Researcher: How does a small helical binder cover exposed aromatic and aliphatic side chains while also satisfying the charged groups around them? That is the problem at this site on a perlucin-like protein from Haliotis.

Target sequence: MFSLKVLVIMCSMFGTAVGECPSGYLRHEESCYALIYIKASWAEAAVYCQAVGAHLAYVETASEQNFLEGLLGRSSSSLSTGYVWLGAIEYLVRGEWQWGFKGGKVVQTWWNPGSPEYISKNGERQACLTLTRSLGFKWNDEFCDVRHNFICETDAAEPGSLVG

Starting minibinder: MSEEKKKKIRSVAQKILDRVAETGSVEAAADAIKLLNKAAKYLDGDGVSQEEFEDIIEDFKDKHDDPELKDLLDELLDIVRE

The predicted pose of the binder on its target:
Amino acid sequence: MFSLKVLVIMCSMFGTAVGECPSGYLRHEESCYALIYIKASWAEAAVYCQAVGAHLAYVETASEQNFLEGLLGRSSSSLSTGYVWLGAIEYLVRGEWQWGFKGGKVVQTWWNPGSPEYISKNGERQACLTLTRSLGFKWNDEFCDVRHNFICETDAAEPGSLVG
Amino acid sequence: MSEEKKKKIRSVAQKILDRVAETGSVEAAADAIKLLNKAAKYLDGDGVSQEEFEDIIEDFKDKHDDPELKDLLDELLDIVRE
Repeated sequence: MFSLKVLVIMCSMFGTAVGECPSGYLRHEESCYALIYIKASWAEAAVYCQAVGAHLAYVETASEQNFLEGLLGRSSSSLSTGYVWLGAIEYLVRGEWQWGFKGGKVVQTWWNPGSPEYISKNGERQACLTLTRSLGFKWNDEFCDVRHNFICETDAAEPGSLVG
Repeated sequence: MSEEKKKKIRSVAQKILDRVAETGSVEAAADAIKLLNKAAKYLDGDGVSQEEFEDIIEDFKDKHDDPELKDLLDELLDIVRE
């Protein structure tokens, strides 16, 4: 015997697609974001996101930055480190950052005070972008081989594409 | 080094990144980041000699069998050696 609530749920399961994001992703505007609790280098994170049809998250607007600050704030105790990878790398000229290998130039930024460092102590550059827990998930440059959790981003699908 | 040479290096470096992204290889992606880090320092005259930069490019080339990537890395070596 099905209650009215059970019937409503079952109708939703047989109707149109429930969401415009893949399972496990949260929608913000026209994009979908997932926090991945695997510790990975920047390269490993980038390839992981690509393998699931996404990319390491880009942050191009204050609205996106505020959304991610909120998401990570609510998830803060679950993070493996105090940092989370985003999809930017320093590209060939000091101070110039690029989204992924093929993305556009980073224009708007949200750096922690004193970030990025131009010269590291040992001459190695921190050339990969993180969000920093201790400073409200603002931006920090980091050595790309250090292992952190990361955020994958993909475009929100049109309703018909989720049904298949 | 001339601005023309720097422009050539940047152009080929971008082609290398584009090809690396197409491979989906973690090892290639990690080597590309290492290349970018050293290229930036080489272009700035900041602690990376031509010989050291050539060694990085050769090591990258030796670790990967992709013919297009190898050709691009050879092109980069040629420019650096000009």

Modeller: Every structure and binding outcome here is a computed prediction, with no experimental measurement behind it. The binder's first two helices lie across the target's W42, Y91, L92 and F101, with its charged E44, K102 and R125 nearby. Each step is compared with the working design, meaning the best so far.

Researcher: How does I33Y look for binding?

Modeller: Very poor; predicted binding deteriorates sharply. I33, on binder helix 2, nestles against the target's W42, A43, F101 and C144. With tyrosine, the binder cannot be placed reliably, so there are no new contacts to read. The large ring may simply not fit. I33 stays.

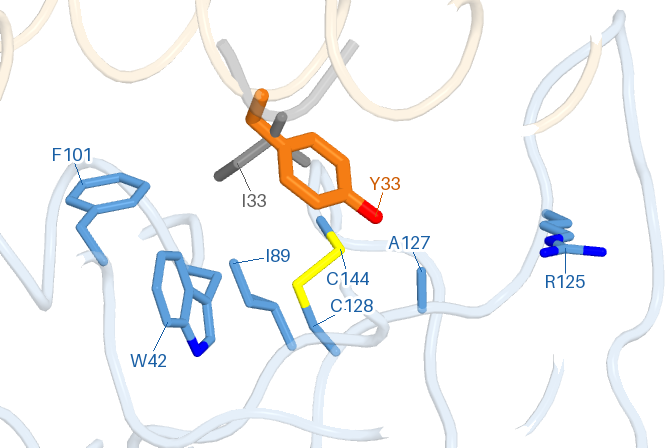
I33Y near target W42, F101 and C144, with the old side chain gray, the new one orange and target residues blue. Dashes in these pictures mark polar contacts in a single prediction; a bond that most other predictions lack is treated as absent in the text.

Researcher: If the V26F variant were made, would it lose grip on the target?

Modeller: Yes, its grip is expected to loosen greatly. V26, early in helix 2, rests against target E44 and V47, whereas the variant has no dependable binding arrangement. Both side chains are hydrophobic, so size or shape is the likelier problem. Valine is retained.

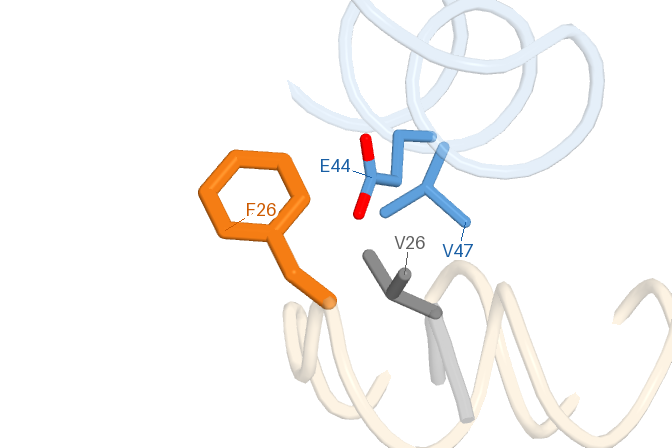
V26F beside target E44 and V47.

Researcher: Is D18G with I33N a gain or a loss?

Modeller: Seemingly a large loss in predicted binding. D18 on helix 1 touches target K102, and I33 sits in the hydrophobic patch; after both mutations, the binder's placement is uncertain. Asparagine could bury an unsatisfied polar group and glycine could weaken the helix, but their effects cannot be separated. Neither is kept.

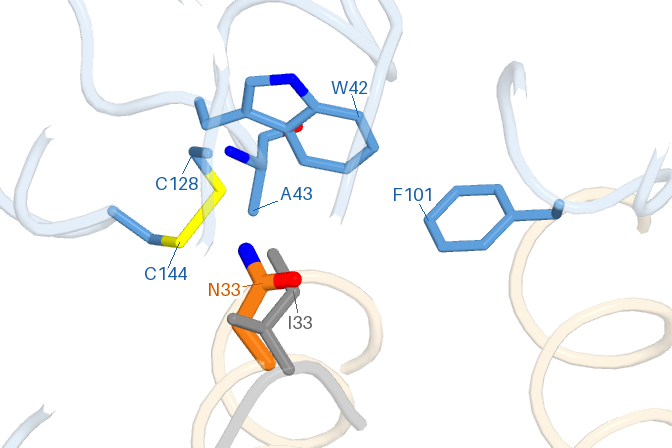
I33N among target W42, A43, F101 and C144.

Researcher: Characterise the effect of A29L on binding.

Modeller: Neutral: modelled binding is essentially unaltered. Leucine on helix 2 meets target A43 and F101, just as alanine does. Binder N37 gains contact with target R125, but binder V20 and I33 lose F101, so the added bulk appears merely to trade contacts. The working design is unchanged.

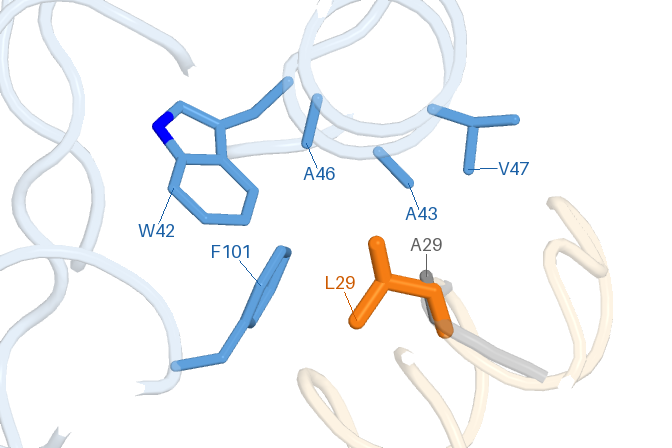
A29L near target A43, V47 and F101.

Researcher: How is binding affected by R10I with A29I?

Modeller: Negatively, by prediction. Position 10 on helix 1 still touches target L92, and position 29 still meets A43 and F101. Binder V20 and I33 again lose F101, but that also happens with the neutral A29L, so it does not explain the decline alone. The pair is dropped.

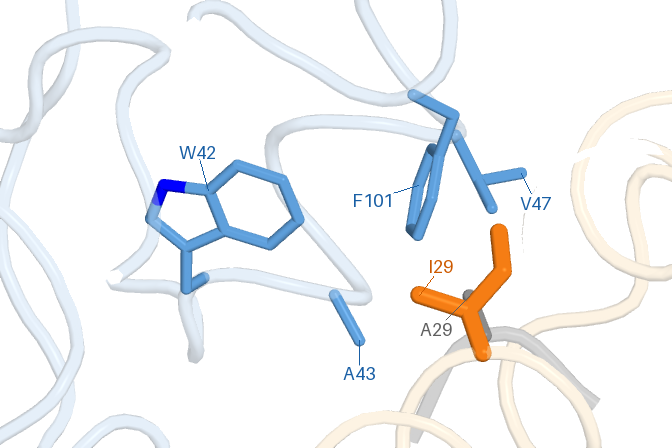
A29I beside target W42, A43 and F101.

Researcher: Explain what R10V does to binding.

Modeller: It leaves computed binding about the same. Valine preserves the contact with target L92 and its backbone hydrogen-bonds to Y91, while binder K41 gains packing against target G123. Arginine's charge therefore seems dispensable, but with no advantage from valine, R10 stays.

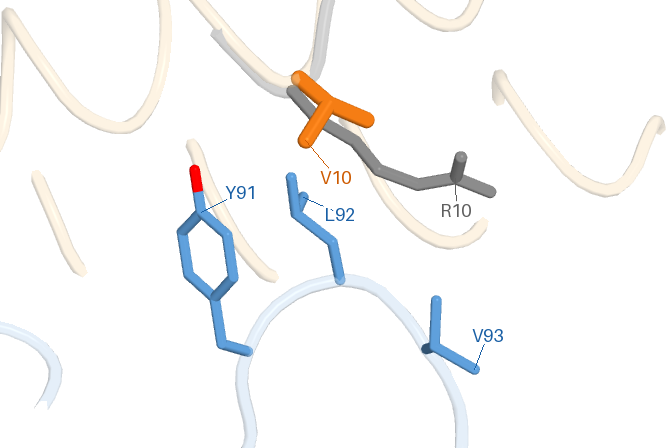
R10V alongside target Y91, L92 and V93.

Researcher: How does A39K look?

Modeller: Poor; predicted binding falls steeply. A39 on helix 2 only grazes target L92, yet with lysine no trustworthy complex emerges. A long, charged side chain may be unwelcome beside that leucine, though the contacts do not establish the cause. Alanine remains.

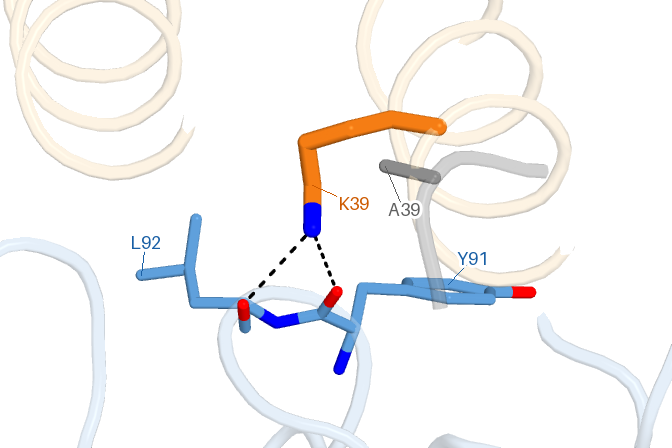
A39K near target Y91 and L92.

Researcher: Would a variant with A21V and D44E lose grip?

Modeller: Yes, its modelled grip loosens. On helix 1, A21 touches target F101 and makes a backbone hydrogen bond to Q50; valine instead leans on A46 and Q50. On helix 2, D44 merely brushes target R94, while glutamate forms a salt bridge with R125. Binder R10 and I33 gain target Y91 and I89 respectively, but binder Q14, V20 and A29 all lose interactions with F101. Those losses may outweigh the gains, although neither mutation is isolated. Both are discarded.

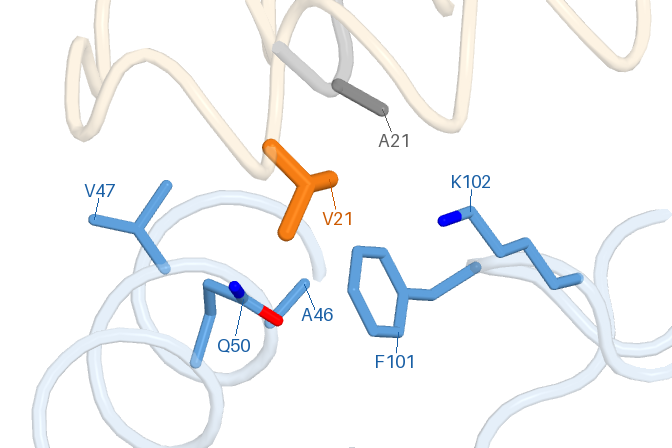
A21V near target A46, Q50 and F101.

Researcher: In your view, is L36F a gain or a loss?

Modeller: A loss, on the prediction. Either side chain on helix 2 contacts target Y91 and L92, but with phenylalanine, binder V20 and I33 lose target F101, and binder A29 loses A43. The ring may wedge the neighbouring surfaces apart. L36 stays.

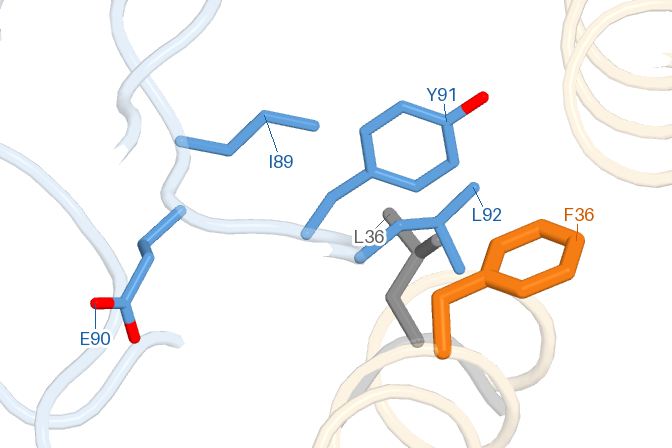
L36F against target I89, Y91 and L92.

Researcher: Characterise the effect of N37D.

Modeller: Favourable: predicted binding improves. N37 on helix 2 hydrogen-bonds to the backbone of target R125. Aspartate keeps that bond, lies against the arginine and adds a salt bridge to it. A complementary charge with almost no change in size probably explains the gain. N37D enters the working design.

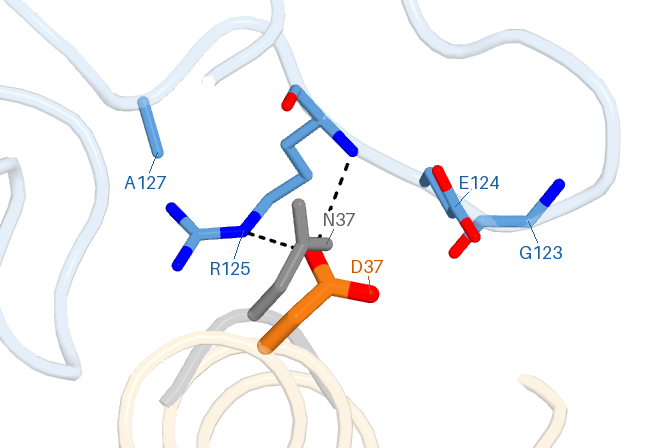
N37D beside target G123, E124 and R125.

Researcher: How is binding affected by adding Q14R and S25E?

Modeller: Very negatively, as computed. In the working design, Q14 on helix 1 hydrogen-bonds to target Q98 and the backbone of F101, and through its own backbone to Y91. Arginine only rests against Y91. Binder R10 and D37 also lose hydrogen bonds to target Y91 and R125 respectively. Loop position 25 scarcely reaches target V47 either way. The lost bonds are a plausible cause, but S25E cannot be cleared. Neither is carried forward.

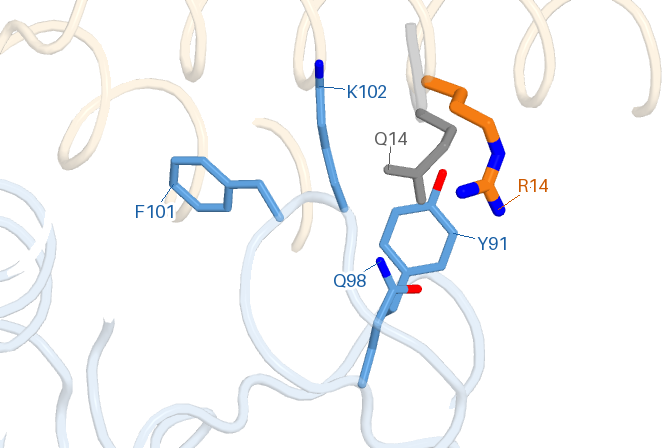
Q14R among target Y91, Q98 and F101.

Researcher: Explain what D18S does.

Modeller: It leaves predicted binding much as it is. Serine touches target K102 just as aspartate does, suggesting that this contact does not depend on a negative charge. The working design keeps D18.

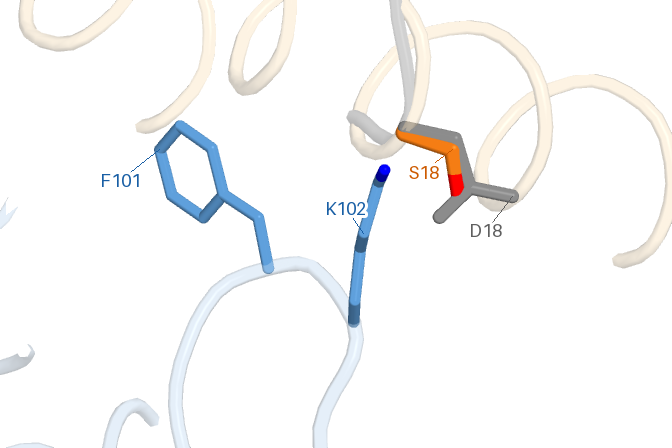
D18S next to target F101 and K102.

Researcher: How does V26H look for binding?

Modeller: Very poor; modelled binding deteriorates greatly. Histidine retains valine's contacts with target E44 and V47, and binder Q14 even gains a hydrogen bond to target Y91, so the contacts do not explain it. Taken with V26F, this step suggests that rings suit the position badly. V26 stays.

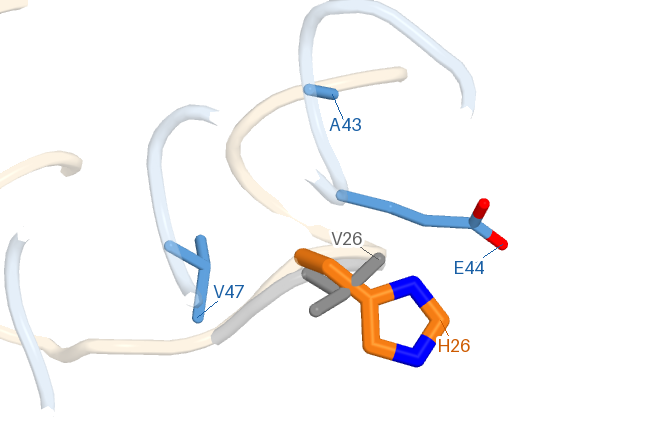
V26H near target A43, E44 and V47.

Researcher: If A29Y were made, would the binder lose grip?

Modeller: No, its grip is predicted to tighten. Alanine reaches only target A43 and F101; tyrosine also covers W42, A46 and V47 and hydrogen-bonds to Q50. Elsewhere, binder A13 gains target L92 and Q14 gains a side-chain bond to Y91, while backbone bonds from binder R10 and Q14 to Y91 disappear, as does D37's bond to the R125 backbone. A flat ring with a polar tip seems to use this space in a way leucine cannot. A29Y joins N37D.

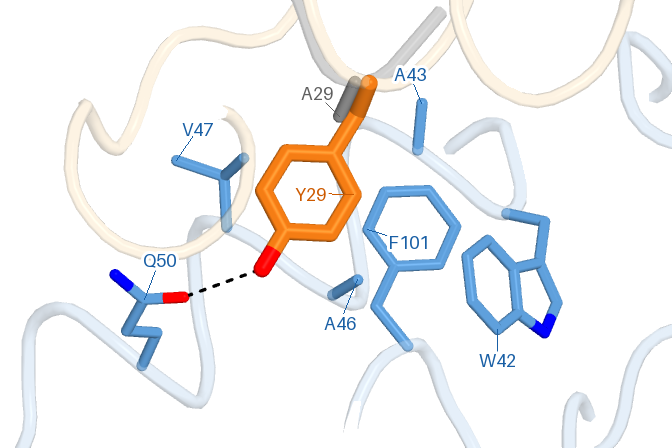
A29Y among target W42, A43, A46, V47, Q50 and F101.

Researcher: Is Y29E then a gain or a loss?

Modeller: Seemingly a heavy loss in computed binding. Glutamate keeps target V47 and F101 but gives up W42, A43, A46 and the Q50 hydrogen bond. Binder A13 loses target L92, though Q14 regains its backbone bond to Y91. Less coverage and a charge in nonpolar surroundings probably both hurt. Tyrosine stays.

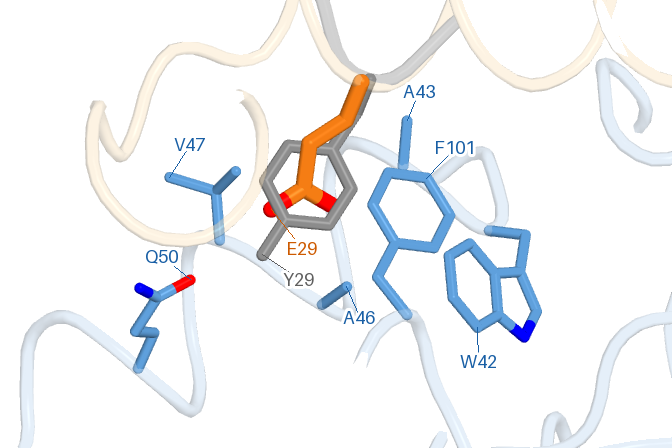
Y29E near target W42, V47, Q50 and F101.

Researcher: Characterise the effect of K34R.

Modeller: Neutral: expected binding hardly moves. K34 on helix 2 just skims target E124, and arginine makes no lasting contact. The position appears peripheral, and lysine is retained.

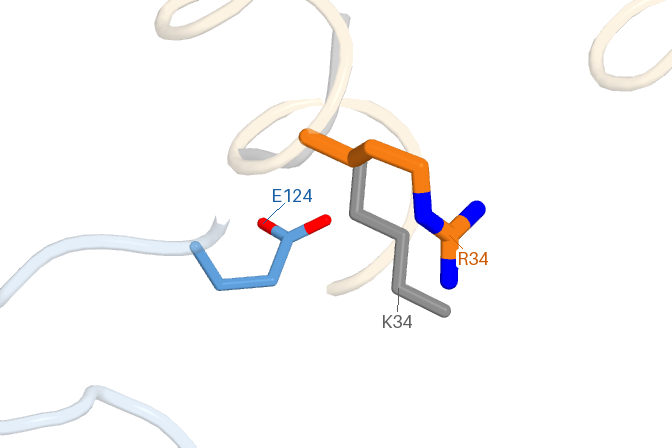
K34R with target E124.

Researcher: How is binding affected by A13V with V80A?

Modeller: Positively, in the prediction. Position 13 on helix 1 contacts target L92 before and after, while binder L36 gains target I89. Position 80, on helix 4, has no persistent target contact with either residue. Valine may fill the space beside L92 better, but an indirect effect of V80A is also possible, so the credit belongs to the pair. Both are kept.

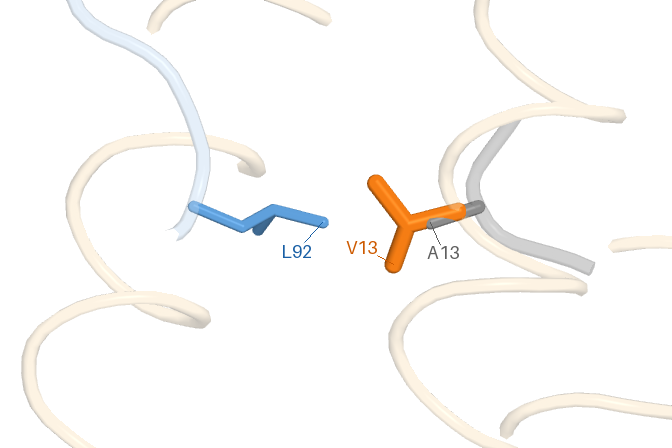
A13V beside target L92.

Researcher: Which design comes out best overall?

Modeller: The one carrying A13V, A29Y, N37D and V80A. Its predicted binding is far better than the starting design's, and its interface is modelled with confidence.

Final sequence: MSEEKKKKIRSVVQKILDRVAETGSVEAYADAIKLLDKAAKYLDGDGVSQEEFEDIIEDFKDKHDDPELKDLLDELLDIARE

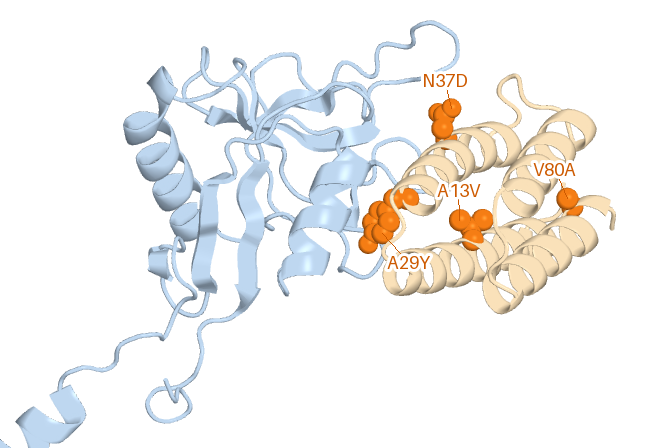
The whole final complex, with the target pale blue, the binder pale orange and side chains changed from the start as orange spheres.

Researcher: What does this target want from a binder?

Modeller: The predictions favour closely fitted hydrophobic side chains supported by well-placed polar ones. On binder helix 2, that means compact valine at 26 against target E44 and V47, isoleucine at 33 against W42, F101 and C144, and leucine at 36 against I89, Y91 and L92. Tyrosine at 29 spans the patch around target F101 and bonds to Q50, while aspartate at 37 pairs with target R125.

On helix 1, they favour keeping glutamine at 14 for its hydrogen bonds, L17 and V20 over target F101, and a small alanine at 21, although 14 and 21 change only in paired mutations. Binder V13, A40 and L43 help cover target L92. Positions 10, 18 and 34 each tolerate a substitution without benefit.

The predictions disfavour rings at 26, 33 and 36, glutamate at 29 and lysine at 39, and probably a polar side chain at 33. Added bulk or charge is favoured only where the facing target surface has the room and the chemistry to receive it.